A binder for the DUF2507 domain-containing protein from Bacillales must cover a largely nonpolar helical surface while accommodating the histidines, acids and lysine along its edges. Structures and outcomes here are computed, not measured: each sequence change is judged by how a model rates the predicted interface.

The target sequence is: MLNTPSPTISSFGYEIIRDHVLSSVLGKHEDEVLYWAGKDLARKFPCKTQGELIAFFADACWGTLELIKESKDGRIFHLTNDPELLQIKQRSFRLEAGFIAEQIQLANGYLTECYDEKREKQQYIMFTVKWDVKERIIQTIPTE

The first working design, a 70-residue minibinder, is: SESFREAFSGPDGMRRFLALADEIIDTSSASDIEAAILVVILEPILALPSDLSEENRPEAERIIEKFESR

Predicted complex (target, then binder):
């Protein structure tokens, strides 16, 4: 019972998928799938401001996102959470990286990527966002 | 956690993942955000090499279409 999903699926089921199931099913493809999925998710849940981005991380139970540094072509964030929820060794954070990249790209209009690095000793994820001011993305923005 | 990895590592792993995802998406205990995350994960899986996803493509497409029709 405790080692198998129940018919009534909760946040526990989602956590099992993120921490154990996806790596087993996708293998080497997990990171690319998650990065693309994170970008698609950002279009379903637009975050127009950094405050909305931080709030989404809390609402999605992804943890506390904190802006550490901002420059003309980049930003650095740290993600923290309770250690039992962060699961830093097992979980790929490419989903969160893709979400951040797309939200910032939508806001600034430049080709944007986000890199993630696990800081296991310090128990946080460092997200490094970079955009290329020479690569403008054409977007169709709904009026009204 | 090792028993979860064993349950999803075999030839039925993708099928079991889809069944679990479908159930999470359908339950009243799943948030709209959790459901949306699972659906957006399914979409790029369909773009993977055919031997990974081909026999499971109809079920993945059914789950996506069901969610998008809500």
């Amino acid at each position: 019972m405790l080692n198998t999903p129940s018919p009534t699926i909760s946040s526990f089921g989602y956590e099992i998928i993120r921490d154990h199931v996806l790596s087993s099913v996708l293998g080497k493809h997990e990171d690319e799938v998650l990065y693309w999925a994170g970008k698609d998710l950002a279009r379903k849940f637009p975050c127009k401001t950094q405050g909305e981005l931080i709030a989404f991380f809390a609402d999605a139970c992804w943890g506390t996102l904190e802006l550490i540094k901002e420059s003309k072509d980049g930003r650095i964030f740290h993600l923290t959470n309770d250690p039992e929820l962060l699961q830093i060794k097992q979980r790929s954070f490419r989903l969160e990286a893709g979400f951040i990249a797309e939200q910032i790209q939508l806001a600034n209009g430049y080709l944007t990527e986000c890199y993630d690095e696990k800081r296991e000793k310090q128990q946080y994820i460092m997200f490094t966002v970079k955009w290329d001011v020479k690569e403008r993305i054409i977007q169709t923005i709904p009026t009204e | 956690s090792e028993s979860f990895r064993e349950a999803f590592s075999g030839p039925d792993g993708m099928r079991r993942f889809l069944a679990l995802a479908d159930e999470i998406i359908d339950t009243s205990s799943a948030s709209d955000i959790e459901a949306a995350i699972l659906v957006v994960i399914l979409e790029p899986i369909l773009a993977l090499p055919s031997d990974l996803s081909e026999e499971n493509r109809p079920e993945a497409e059914r789950i996506i279409e069901k969610f998008e029709s809500r």

The first mutant combines S29N and I33Y. Binder Ser29 grazes target Ser10, while binder Ile33 rests against target Phe45, Phe56, Asp59 and Ala60. For predicted binding, the pair is strongly detrimental. No reliable complex emerges, perhaps because tyrosine is too broad for this pocket.

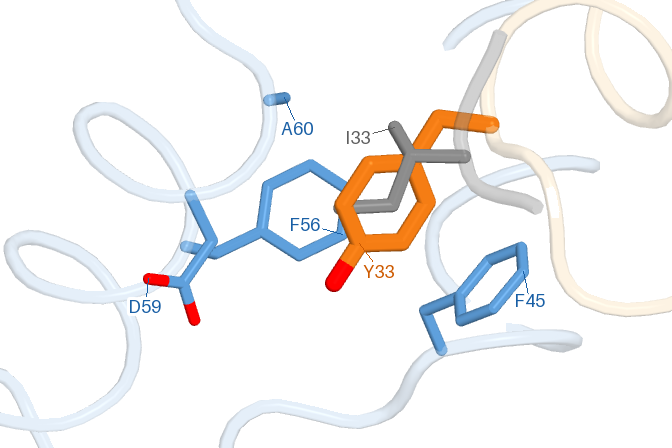
I33Y beside target Phe45, Phe56, Asp59 and Ala60, with the old side chain gray, the new one orange and the target blue. Only one of the repeated predictions is pictured each time, with dashes for its possible hydrogen bonds; the text counts only contacts that most of the models share.

The next mutant pairs I33M, in the same pocket, with F8Y, where the binder's ring lies on target Val21 and Val25. It is predicted to roughly match the working design and is not kept. Tyr8 preserves both valine contacts, and flexible methionine still reaches target Phe45, Phe56 and Ala60.

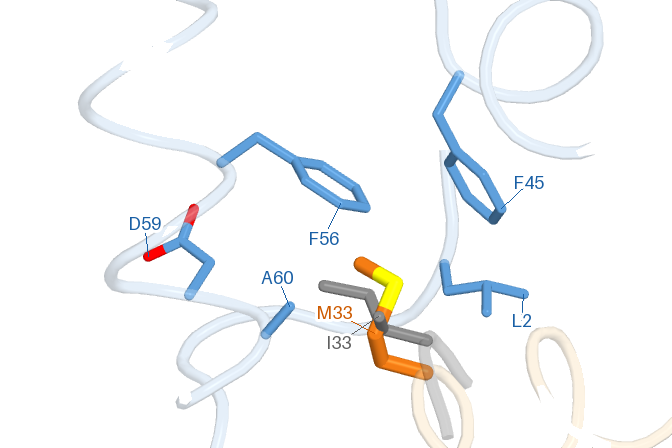
I33M among target Phe45, Phe56, Asp59 and Ala60.

F4W, E23K, S29K and V40L come together. Binder Phe4 touches target Phe12 and Ile16, and binder Val40 meets target Ala37, Asp40, Leu41 and Lys44; the other positions contribute little contact. The computed outcome is a large loss of binding, with no dependable placement. Leucine may crowd its site, but no mutation is isolated.

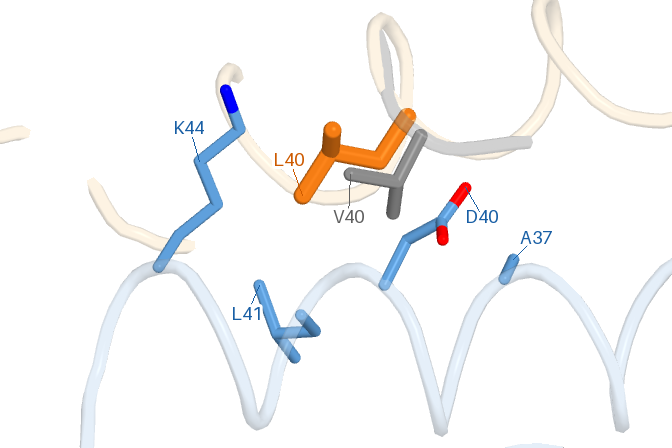
V40L beside target Ala37, Asp40, Leu41 and Lys44.

F17M replaces a binder ring lying on target Ile17, Val21 and Leu22, and E43K reverses a charge near target Asp40. Predicted affinity stands far below that of the working design. Met17 retains only target Val21, and Lys43 approaches target Lys44. Despite a new salt bridge from binder Glu68 to that lysine, the mutant apparently sacrifices packing and trades one repulsion for another.

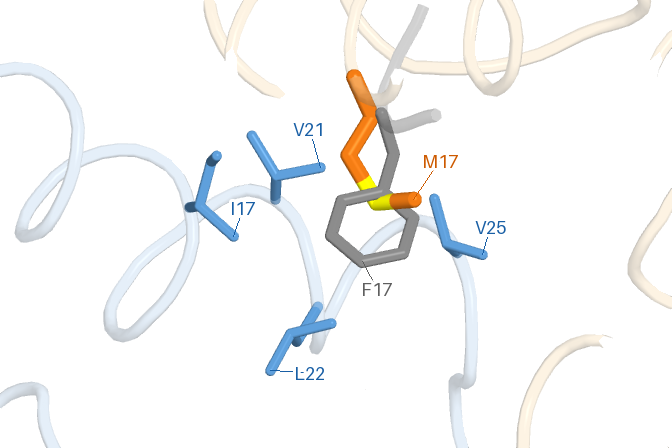
F17M beside target Ile17, Val21, Leu22 and Val25.

R5Y, S9Y, F17Y and P44F all introduce aromatic side chains. Besides Phe17, they replace binder Arg5, hydrogen-bonded to target His20; Ser9, grazing target Ser24; and Pro44, against target Val33 and Trp36. For modelled binding, the set is severely detrimental. The binder finds no convincing position, possibly because of added bulk or a buried hydroxyl at its position 17.

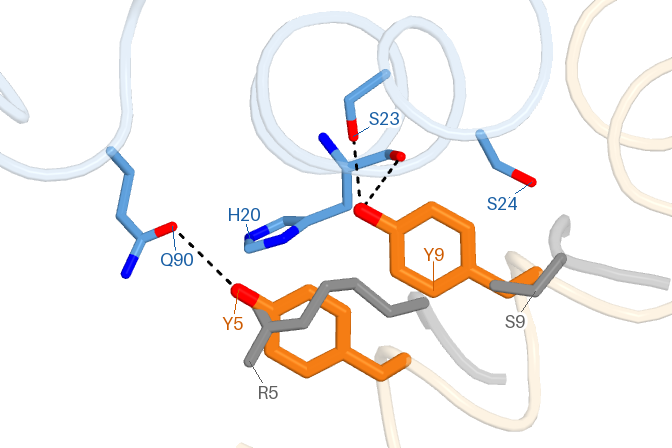
R5Y and S9Y near target His20, Ser23 and Ser24.

S1P and E23F alter binder Ser1, which brushes target His20, and Glu23, which has no persistent partner. The mutant is predicted to underperform the working design badly. Its placement is uncertain, and such sparse original contacts do not explain why.

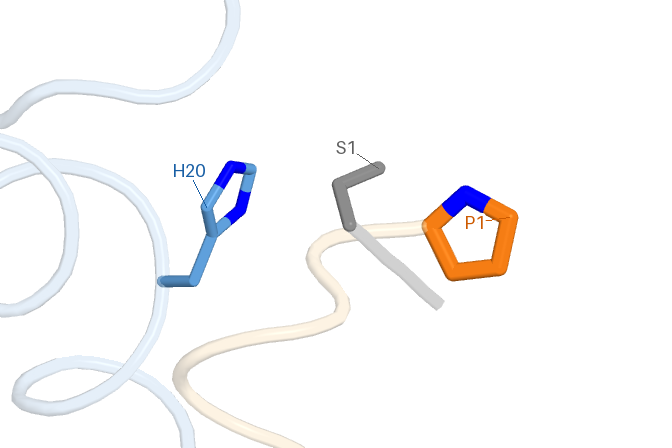
S1P near target His20, with the mutant superimposed on the working design's pose.

R5T, M14Q, I24F and I41V change the binder's partners for target His20, Val25, Gly13 and the Leu22–Leu34 pair, respectively. The expected outcome is a large loss of binding. No reliable complex forms; polar glutamine against valine and a bulky ring against glycine are both plausible causes.

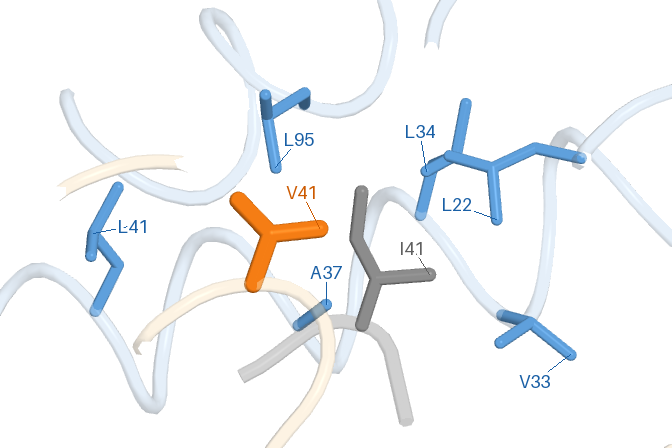
I41V near target Leu22, Val33, Leu34 and Ala37.

F8Y, over target Val21 and Val25, now accompanies T27R, in a binder loop without lasting target contact. Computed affinity stands about level with that of the working design, which is retained. Tyr8 again covers both valines and Arg27 finds no steady partner, suggesting that the ring matters more than its hydroxyl.

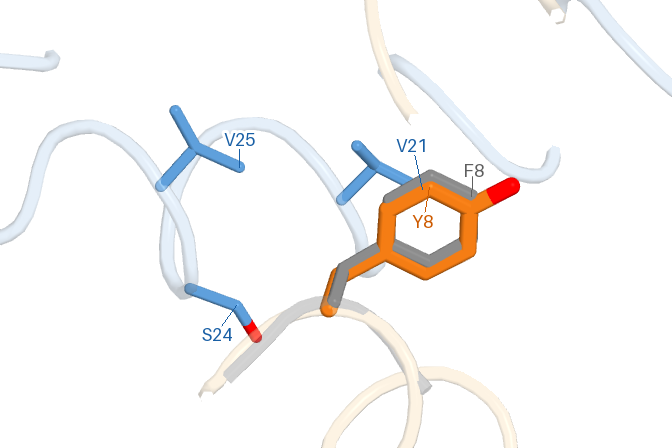
F8Y beside target Val21, Ser24 and Val25.

E34L and L38G replace binder Glu34, which hydrogen-bonds to target Ser11 and leans on Tyr14, and binder Leu38, which touches target Ile17. For predicted binding, they are strongly detrimental. The model cannot place the mutant securely. Leucine cannot make that hydrogen bond, while glycine removes packing and may loosen the helix.

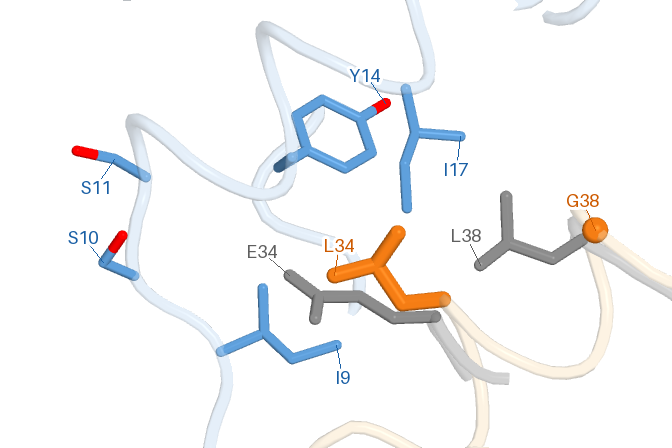
E34L and L38G near target Ser11, Tyr14 and Ile17.

E43S and P44A change neighbors in the binder's third helix: the glutamate near target Asp40 and the proline against target Val33 and Trp36. This mutant is predicted to outbind the working design and replaces it. Ser43 lightly touches target Trp36 and Asp40, Ala44 adds target Ala37 to the proline's contacts, and binder Leu48 reaches target Glu32. Relief of charge repulsion and a more regular helix could both contribute.

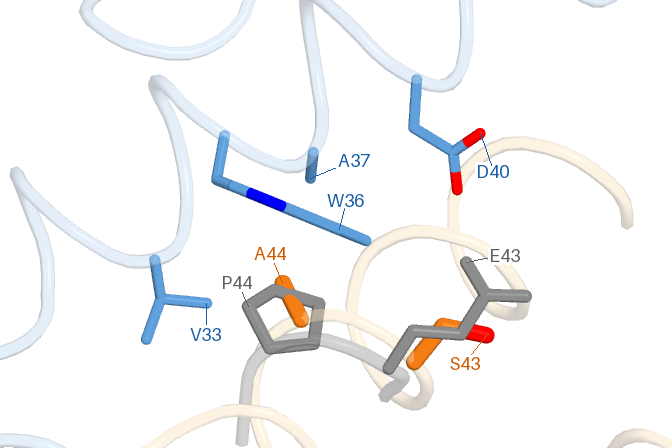
P44A and E43S beside target Val33, Trp36, Ala37 and Asp40.

On this background, A36V enlarges the binder residue touching target Phe45, and I41V shortens the one touching target Leu22 and Leu34. The modelled outcome is no real change in binding, and neither is kept. Val36 gains target Leu41 while Val41 loses target Leu34, so the effects may cancel.

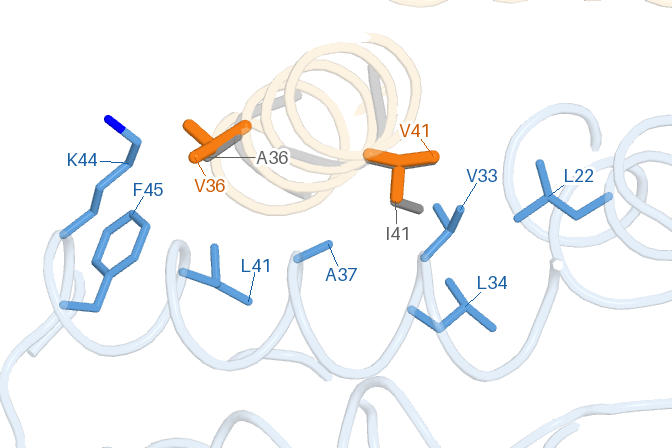
I41V and A36V near target Leu22, Leu34, Leu41 and Phe45.

R5Q and F8V alter binder Arg5, now only skimming target Ser23 and Ser24, and Phe8, on target Val21 and Val25. Predicted affinity stands below that of the working design. Gln5 has no stable partner, and Val8 merely grazes target Ser24, probably being too short to cover the valines.

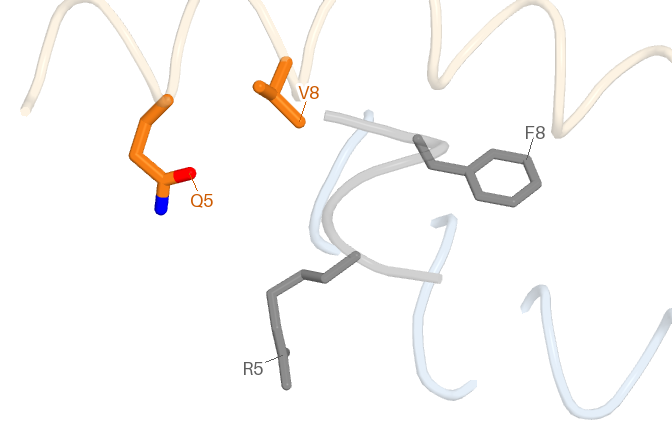
R5Q and F8V, with the old binder superimposed on the new pose and no target residue close enough to draw.

F4Y, M14V, F17I and A21L follow. Binder Phe4 now touches target Ile16 and His20, Met14 covers target Val25, Phe17 spans target Ile17, Val21 and Leu22, and Ala21 brushes target Ile17. For computed binding, the combination is strongly detrimental. Tyr4 meets target Phe12 and Ile16, but Val14 scarcely reaches target Val25, position 17 exchanges target Leu22 for Val25, and Leu21 lacks a steady partner. The binder's third helix also loses contacts, suggesting that the smaller residues seat it poorly.

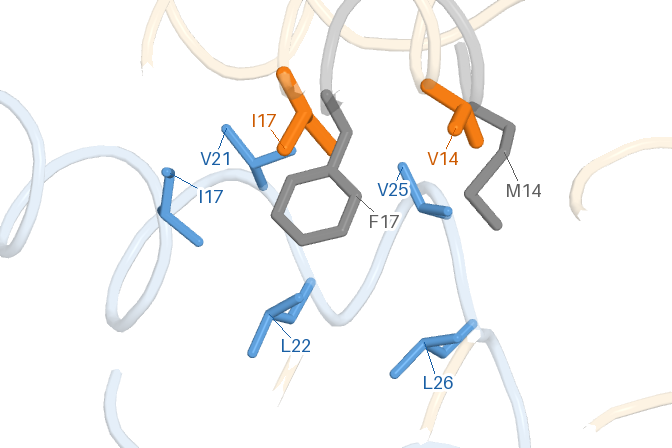
F17I and M14V near target Ile17, Val21, Leu22 and Val25.

E34K and L48R replace binder Glu34, hydrogen-bonded to the side chain and backbone of target Ser11, and Leu48, against target His29, Glu32 and Val33. The mutant is expected to underperform the working design by far, with no trustworthy pose. Lysine cannot accept the glutamate's hydrogen bonds, and arginine may suit the nonpolar contact poorly.

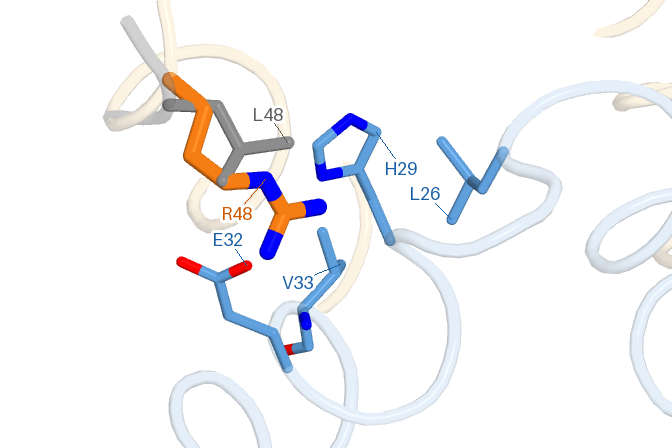
L48R near target His29, Glu32 and Val33, with the mutant superimposed on the working design's pose.

F4Y and F8Y, at the binder rings just described, join V40S and P49R. Binder Val40 sits among target Ala37, Asp40, Leu41 and Lys44, while Pro49 now lacks steady contact. The predicted outcome is a gain in binding, and all four are carried forward. The tyrosines preserve the rings' contacts, Arg49 lies against target His29, and Ser40 hydrogen-bonds to target Asp40, Lys44 and the Leu41 backbone. A small hydroxyl plausibly suits this charged spot better than valine, although its contribution is not isolated.

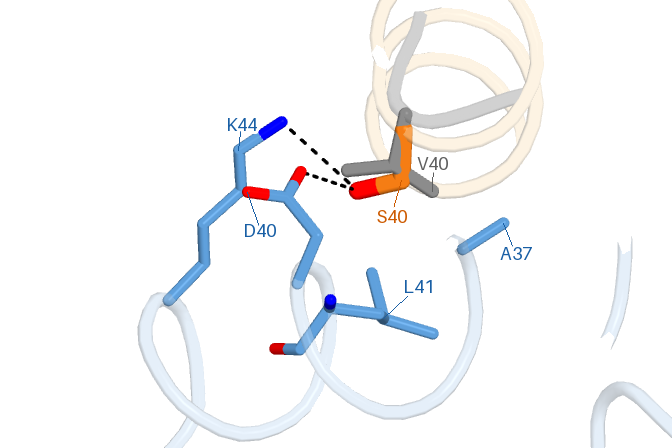
V40S among target Ala37, Asp40, Leu41 and Lys44.

R5K and S9G alter binder residues that only brush target Ser24. Modelled affinity stands about level with that of the working design, which stays. Both replacements keep that faint contact, so little seems to depend on these side chains.

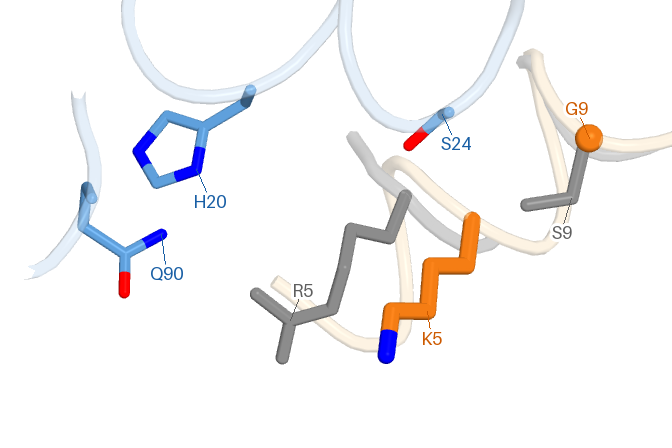
R5K and S9G near target His20 and Ser24.

The best design overall, predicted to bind better than the start through a confidently modelled interface, carries F4Y, F8Y, V40S, E43S, P44A and P49R: SESYREAYSGPDGMRRFLALADEIIDTSSASDIEAAILVSILSAILALRSDLSEENRPEAERIIEKFESR

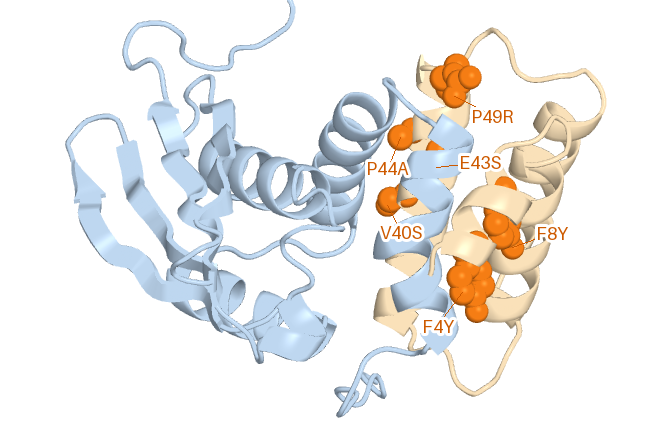
The final complex, with the target pale blue, the binder pale orange and side chains that differ from the start as orange spheres.

The predictions favor aromatic rings at binder positions 4 and 8, and phenylalanine at 17, over the target's Ile16-to-Val25 stretch. They favor keeping nonpolar side chains at binder positions 14, 33, 37, 38, 41, 45 and 48, and binder Glu34 to hydrogen-bond with target Ser11. Near target Trp36, Asp40 and Lys44, they prefer small residues: serine at binder positions 40 and 43, and alanine at 44. Since mutations were tested in groups, these preferences remain inferences, as do the cautions: avoid shrinking the binder's rings at 8 and 17, adding bulk at 33, 40 or 44, replacing Glu34, or placing either charge at 43.